Reshaping a nanobody against a mycobacterial DUF3060 protein

A lone phenylalanine is the only aromatic side chain at the binding site on this target, a DUF3060 domain-containing protein from Mycobacterium sp. It belongs to a set of strands that also display small aliphatic groups, threonines and glutamates. The binder is a nanobody of 116 residues. All structures and binding effects described here come from computation, not from experiment.

Target sequence: MQWSTPCRAVAAAAVAIAFASAAGAPSGHAKNGDTHITGEGVEETVDCNGATLLVDGTRNTVNALGTCWAVSVMGSGHTVVADNVIHDITVYGSNESVFFKNGDPVVWDRGRELGMTNRISHVGS

Starting nanobody: QVQLVESGGGLVQPRGSLRLSCAASGFTSSIIFISWYRQAPGKEREMVSTIFSRKGTTNYSDSVKGRFTISRDNAKNTVYLHMNSLKPEDTAVYYCNALTLTGEPWGQGTQVTVSS

This is the structural model for those sequences.
């Protein structure tokens, strides 16, 4: 199952460069292949390709195909749909809706711990 | 809540064209996006194209990009897949699928056969 859009799904490569280096650790702290979606009202279809999907900004809608290691959602008002999530789904923001079709991830609604409202649902097919 | 009915499949010659329709009914305001999938004999089902409800953004798999176009008619609650330059490898059952707030309904499928 593979598809692409002109350049929009590839934003992950540029965004991955913007991140994820801790001092000291060699290659393991730059999360090459991680997908970062940031913006307002962006609609994107991406392939997680075994890596982590990170969504920030406001009101973005993301259709994540393939397998995600993890899904991390910040900001507010996002809708994220993932085909398969292996490890965890963590939501830090408010008014987020996260749907996953397959997998048995640990689900942490950190926003709810702060009184925010989020929805994280397993949807079957 | 949401029901999907595909139509428009059939037998077509190589390099021909075909238009599939996916009519949605029920609580269609709950639809986040609609996708076309296909499954050829002996193969896994694969995503072909997606159209998002809110902005109408479209996406295509590499195998159909440039040949297929997804579009919609909001007045008819219908999504179309315009297939051009058809090849024998496009032969498959095509399924319409929606991701909604309450579930992921599928249509019954419509057969497309491209024969030389």
């Amino acid at each position: 199952m593979q598809w692409s859009t002109p350049c929009r799904a590839v934003a992950a490569a540029a965004v991955a460069i913007a991140f994820a280096s801790a001092a000291g650790a060699p290659s393991g702290h730059a999360k090459n292949g991680d997908t970062h979606i940031t913006g307002e009202g962006v609609e994107e279809t991406v392939d997680c390709n075994g890596a982590t999907l990170l969504v920030d900004g406001t009101r973005n809608t993301v259709n994540a195909l393939g397998t995600c290691w993890a899904v991390s959602v910040m900001g507010s008002g996002h809708t994220v749909v993932a085909d398969n999530v292996i490890h965890d789904i963590t939501v830090y923001g408010s008014n987020e809706s996260v749907f996953f079709k397959n997998g048995d991830p640990v689900v942490w609604d950190r926003g709810r711990e702060l009184g925010m409202t989020n929805r994280i649902s397993h949807v079957g097919s | 809540q949401v029901q999907l009915v595909e139509s428009g499949g059939g037998l077509v010659q190589p390099r021909g064209s075909l238009r599939l329709s996916c009519a949605a009914s029920g609580f269609t305001s709950s639809i986040i996006f609609i996708s076309w999938y296909r499954q050829a004999p002996g193969k896994e089902r694969e995503m072909v194209s997606t159209i998002f409800s809110r902005k109408g953004t479209t996406n295509y798999s590499d195998s159909v990009k440039g040949r297929f176009t997804i579009s919609r008619d909001n007045a008819k609650n219908t999504v179309y897949l315009h297939m051009n330059s058809l090849k024998p490898e496009d032969t498959a059952v095509y399924y319409c699928n929606a991701l909604t707030l309450t579930g992921e309904p599928w249509g019954q499928g419509t057969q497309v056969t491209v024969s030389s």

Residues are numbered sequentially along each chain, not by an antibody scheme. In the starting model, the nanobody's CDR1 rests Ile32 on target Thr79 and Phe99, and Phe33 on target Asn63 and Val81. CDR2 follows the polar stretch from target Gly41 to Thr45, while framework Met47 touches target Leu65. In CDR3, Leu99 meets target Val81, and Glu104 forms a salt bridge with target Lys101. Every swap below is in the nanobody, and each design is compared with the parent sequence, meaning the best one so far.

The Leu99→Met/Leu101→Thr variant is predicted to bind much more strongly. Where leucine 99 meets only target Val81, the longer, more flexible methionine also reaches target Phe99 and Val123. Leu101 merely grazes target Phe99 and Arg119, whereas Thr101 makes a backbone hydrogen bond to Arg119. Either swap could contribute, and both enter the parent sequence.

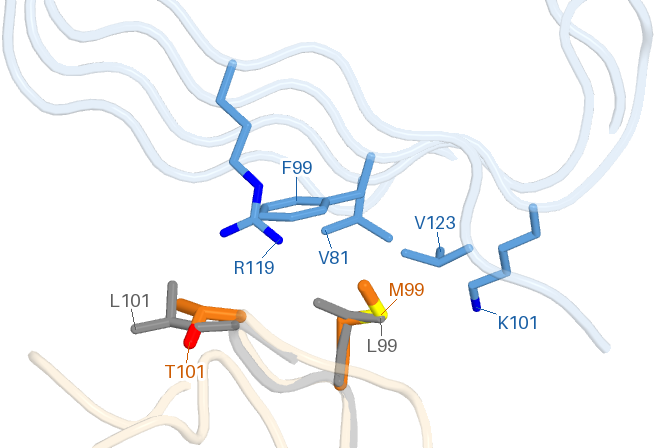
Leu99→Met/Leu101→Thr near target Val81, Phe99, Arg119 and Val123, with the old binder laid onto the new pose, old side chains gray, new ones orange and target residues blue. Only one of the repeated predictions is pictured each time, with dashes for its possible hydrogen bonds; the text follows the consensus of the predictions, so the two can differ.

With Met99→Leu, binding is expected to decrease relative to the parent sequence. The pose shifts, and leucine keeps target Val81 but loses Phe99 and Val123. This reversal isolates position 99 and suggests that methionine's reach across the hydrophobic patch supplies at least part of the earlier gain. Met99 stays.

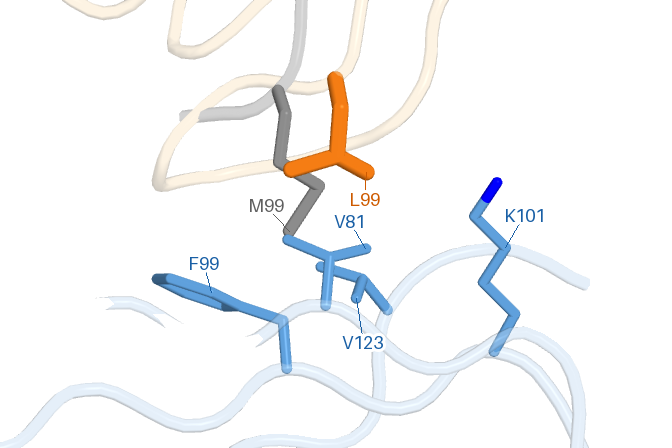
Met99→Leu beside target Val81, Phe99 and Val123.

The Phe52→Trp/Met99→Val change sharply lowers the nanobody's predicted affinity. No reliable pose emerges, so there are no new contacts to inspect. In the parent sequence, Phe52 lies against target Glu43, Glu44, Thr61 and Asn63. A bulkier ring there or a shorter side chain at 99 could each spoil the fit, and this design cannot separate them.

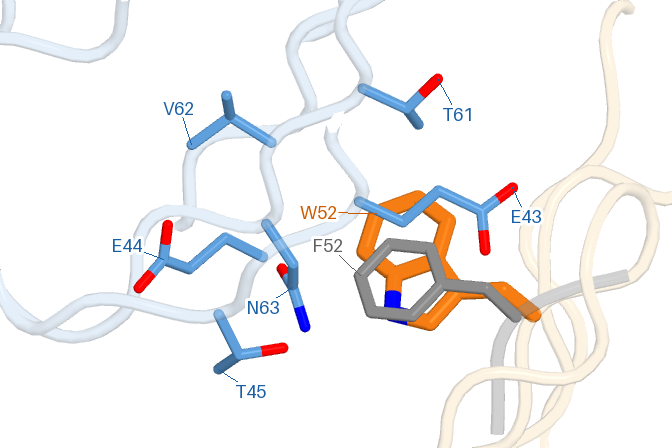
Phe52→Trp with target Glu43, Glu44, Thr61 and Asn63.

Edited by Met99→Phe/Thr101→Phe, the nanobody is expected to bind about as strongly as before. The ring at 99 covers the same patch as methionine and adds target Lys101, while position 101 keeps its backbone bond to target Arg119. As the pose shifts, nanobody Met47 gains contact with target Leu65, but Ile32 loses target Phe99. These gains and losses may cancel, and the parent sequence stands.

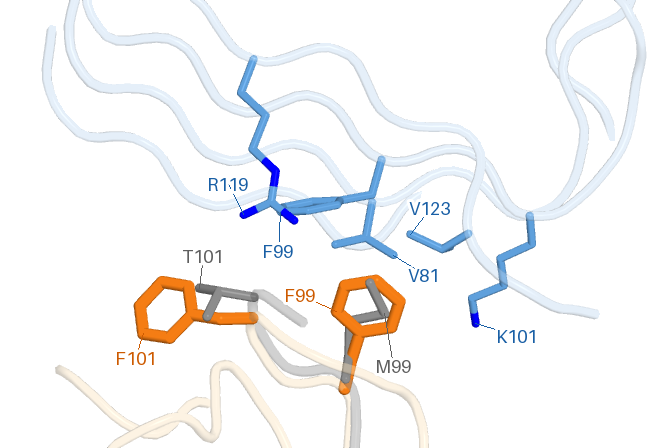
Met99→Phe/Thr101→Phe among target Val81, Phe99, Lys101 and Arg119.

The Phe52→Val variant is computed to bind far less strongly. Valine touches only target Glu43, giving up Glu44, Thr61 and Asn63, and in the shifted pose nanobody Asn59 no longer packs against target Thr45. A small branched side chain seems unable to span these strands as a flat ring does.

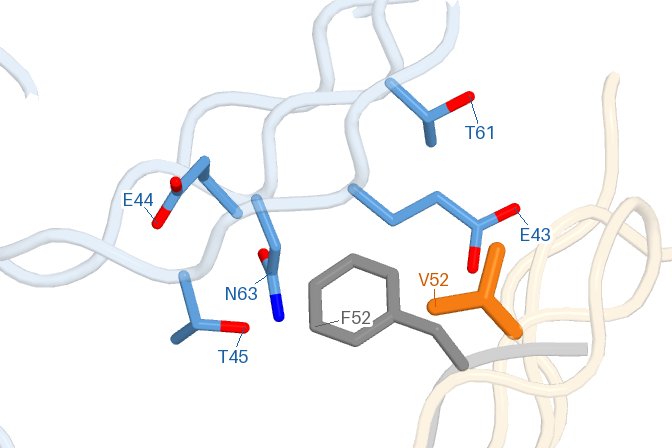
Phe52→Val facing target Glu43, Glu44, Thr61 and Asn63.

For Arg54→Lys/Met99→Leu, modelled binding falls below that of the parent sequence. Arginine donates hydrogen bonds to the backbone of target Gly41 and Arg59, whereas lysine only brushes target Glu43. The pose moves, and Leu99 is again confined to target Val81. Since Met99→Leu is unfavorable by itself, the decline need not come from the lysine.

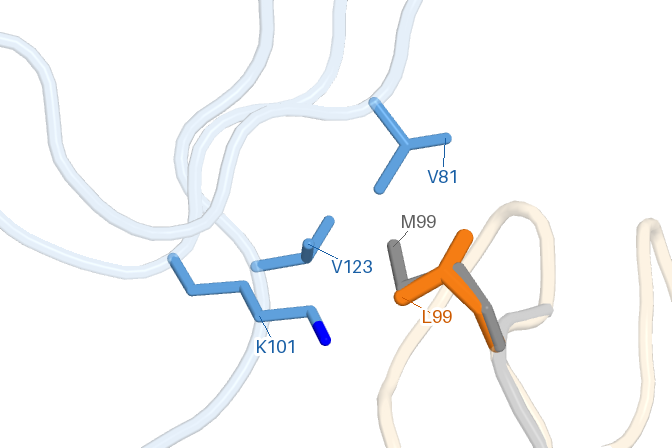
Met99→Leu near target Val81, Lys101 and Val123, with the old binder laid onto the new pose.

The Phe52→Tyr/Arg54→Glu change leaves predicted affinity about where it is. Tyrosine keeps most of the ring's packing and adds hydrogen bonds to the backbone of target Glu44 and Thr45 and to the Thr45 side chain. However, the pose shifts and nanobody Asn59 loses its own bond to Thr45. Glu54 gives up arginine's bonds and brings a negative charge near target Glu43, with no evident net cost in this pairing. Neither swap is kept.

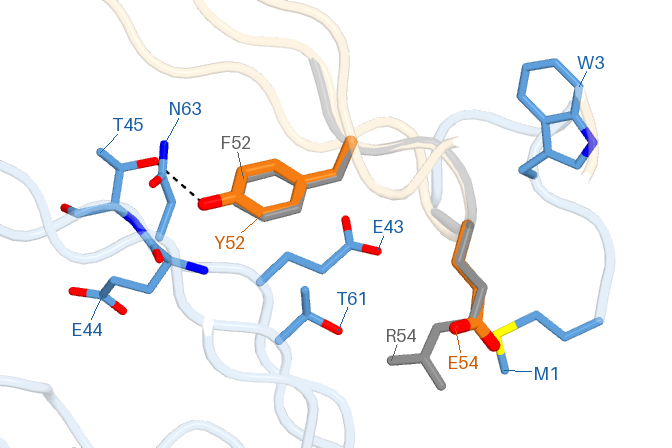
Phe52→Tyr/Arg54→Glu beside target Glu43, Glu44, Thr45 and Thr61, with the old binder laid onto the new pose.

If the nanobody carries Lys55→Ile/Thr58→Ser, it is predicted to bind much less strongly. Isoleucine retains the packing and backbone bond with target Glu43 but loses lysine's packing and hydrogen bond at target Gly41. Nanobody Gly56 picks up a backbone bond to Glu43 as the pose shifts. Position 58 has no lasting target contact with either residue, so the lost lysine is the likelier cause, though an indirect effect of serine remains possible.

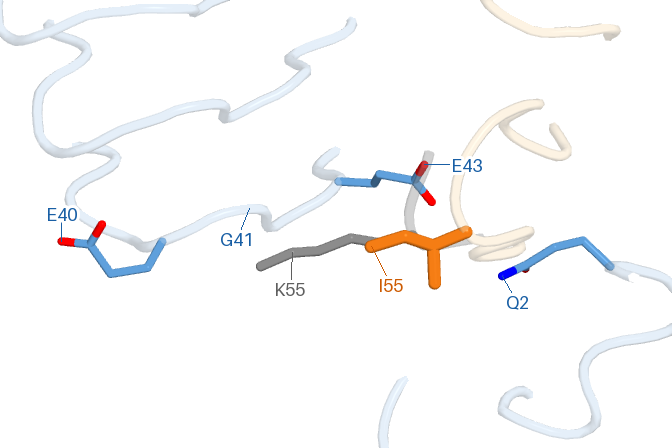
Lys55→Ile near target Glu40, Gly41 and Glu43.

The Ile34→Val/Thr101→Pro variant is predicted to bind more strongly. Proline keeps the backbone bond to target Arg119 and adds packing against target Phe99, a natural partner for its nonpolar ring. The pose adjusts, and nanobody Met47 gains contact with target Leu65. Position 34 makes no steady contact before or after, but it could influence how the loops sit, so the credit cannot be divided. Both swaps join the parent sequence.

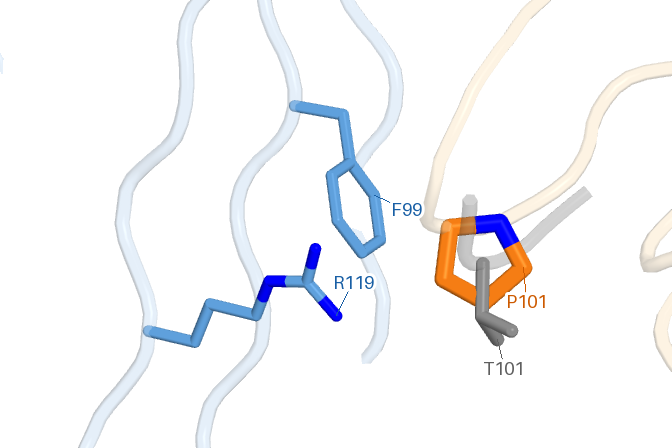
Thr101→Pro next to target Phe99 and Arg119.

With Ile32→His/Phe33→Val, binding is expected to drop steeply, and the complex can no longer be modelled with confidence. In the parent sequence, Ile32 covers target Thr79 and Phe99, and Phe33 covers target Asn63 and Val81. Making one more polar and the other smaller plausibly undermines this hydrophobic contact, although their separate roles are unresolved.

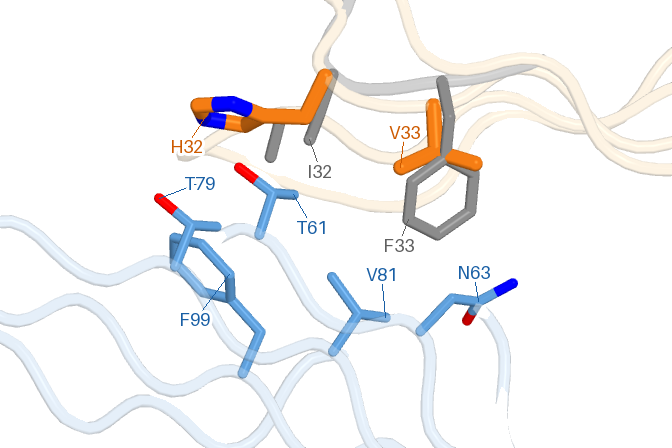
Ile32→His/Phe33→Val with target Asn63, Thr79, Val81 and Phe99.

The Phe52→Trp change, made alone, greatly reduces computed affinity. Tryptophan trades target Glu44 for Val62, and nanobody Arg54 gains a salt bridge with target Glu43. Meanwhile, nanobody Thr57 loses its backbone bond to Glu43, Lys55 stops packing on target Gly41, and Met47 leaves target Leu65. The larger ring appears to be accommodated at the expense of its neighbors.

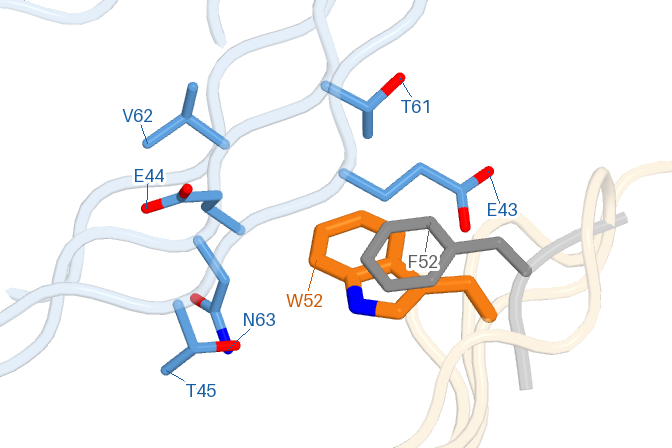
Phe52→Trp against target Glu43, Thr61, Val62 and Asn63.

Given Pro101→Phe, the nanobody is expected to bind about as well as the parent sequence. Despite a shift in pose, phenylalanine makes the same contacts, packing on target Phe99 and bonding through the backbone to target Arg119. Proline's rigidity therefore seems unnecessary, and extra bulk brings no clear benefit. Pro101 remains.

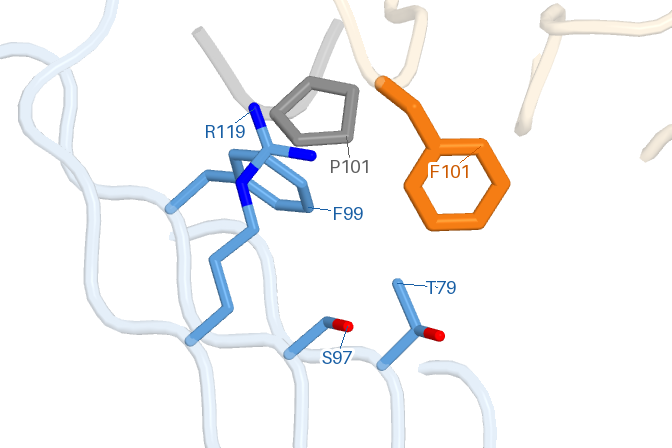
Pro101→Phe beside target Phe99 and Arg119.

The Phe52→Tyr variant is predicted to bind about as strongly as the parent sequence. Tyrosine again forms hydrogen bonds with target Glu44 and Thr45, but in the shifted pose it loses packing on Glu44 and Asn63, and nanobody Asn59 again surrenders its bond to Thr45. The hydroxyl appears to replace existing interactions more than add to them. Phe52 is retained.

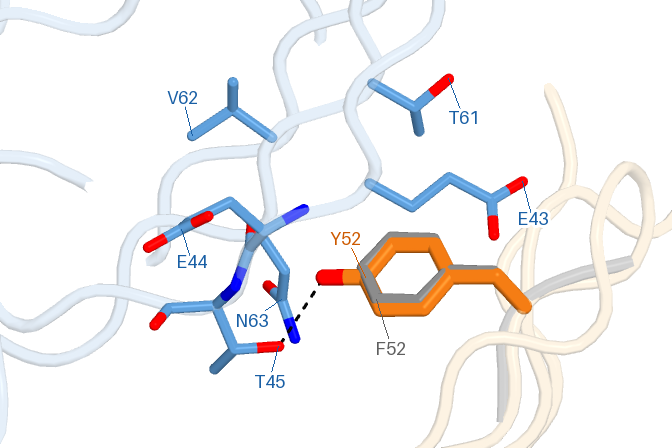
Phe52→Tyr near target Glu44, Thr45 and Asn63, with the old binder laid onto the new pose.

For Phe33→Asn, modelled binding decreases greatly. The short polar side chain scarcely reaches target Asn63 and Val81, both of which the ring covers. Nanobody Ile32 picks up contact with Val81, evidently without making up the loss. This single swap points to Phe33 as an anchor.

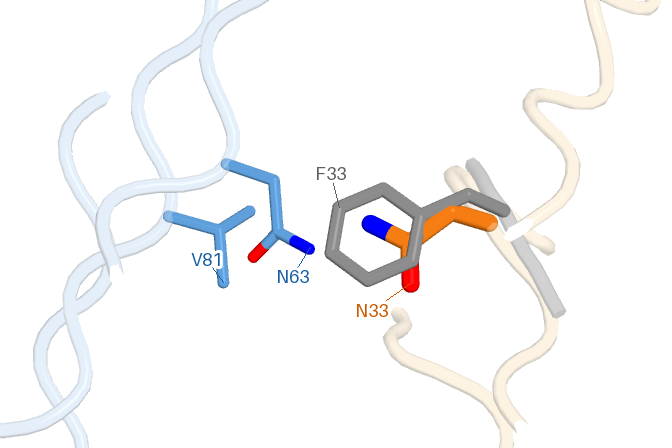
Phe33→Asn opposite target Asn63 and Val81.

The Glu104→Ser change increases the nanobody's predicted affinity. Glutamate's packing and salt bridge with target Lys101 disappear. Serine instead rests against target Ser125 and forms a backbone-to-backbone hydrogen bond with target Gly124. Exposed salt bridges are often worth little because water competes for both charges, and the smaller residue may let CDR3 settle against the target's chain end. This swap is kept.

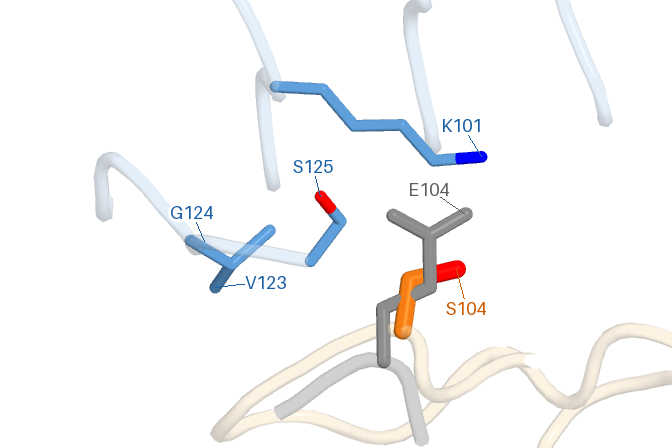
Glu104→Ser near target Lys101, Gly124 and Ser125.

The best design overall carries Ile34→Val/Leu99→Met/Leu101→Pro/Glu104→Ser and is predicted to bind far more strongly than the starting nanobody. Its interface is modelled with confidence. Pro101 still packs on target Phe99 there, although its backbone bond to target Arg119 is no longer seen.

Final nanobody: QVQLVESGGGLVQPRGSLRLSCAASGFTSSIIFVSWYRQAPGKEREMVSTIFSRKGTTNYSDSVKGRFTISRDNAKNTVYLHMNSLKPEDTAVYYCNAMTPTGSPWGQGTQVTVSS

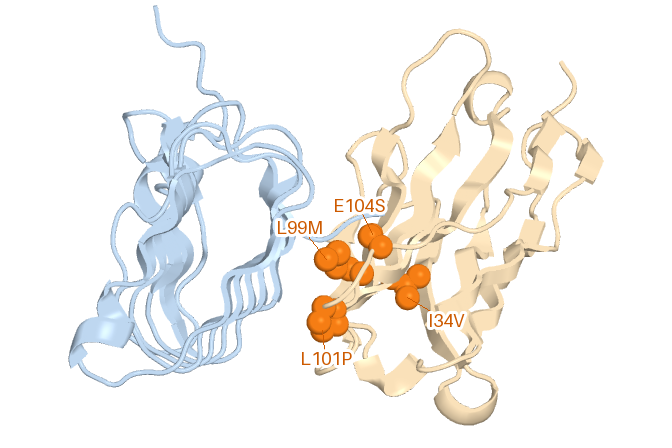
The whole final complex, with the target pale blue, the nanobody pale orange and side chains that differ from the start as orange spheres.

Taken together, the predictions favor a binder that covers the target's hydrophobic patch while preserving hydrogen bonds along its acidic strand. On the nanobody, position 33 favors phenylalanine over target Asn63 and Val81, with Ile32 alongside. Position 52 needs a single aromatic ring, phenylalanine or tyrosine, since valine appears too small and tryptophan too large. Position 99 favors a nonpolar side chain that spans target Val81, Phe99 and Val123, as methionine does. Proline or phenylalanine at 101 can pack on target Phe99, and a small serine suits 104. Lys55 is best kept, along with the bonds from Thr57 and Asn59 to target Glu43 and Thr45, while position 54 seems more forgiving. The predictions argue against shrinking the aromatic anchors, returning to leucine at 99, or assuming that a salt bridge or an extra hydrogen bond is worth the contacts it displaces.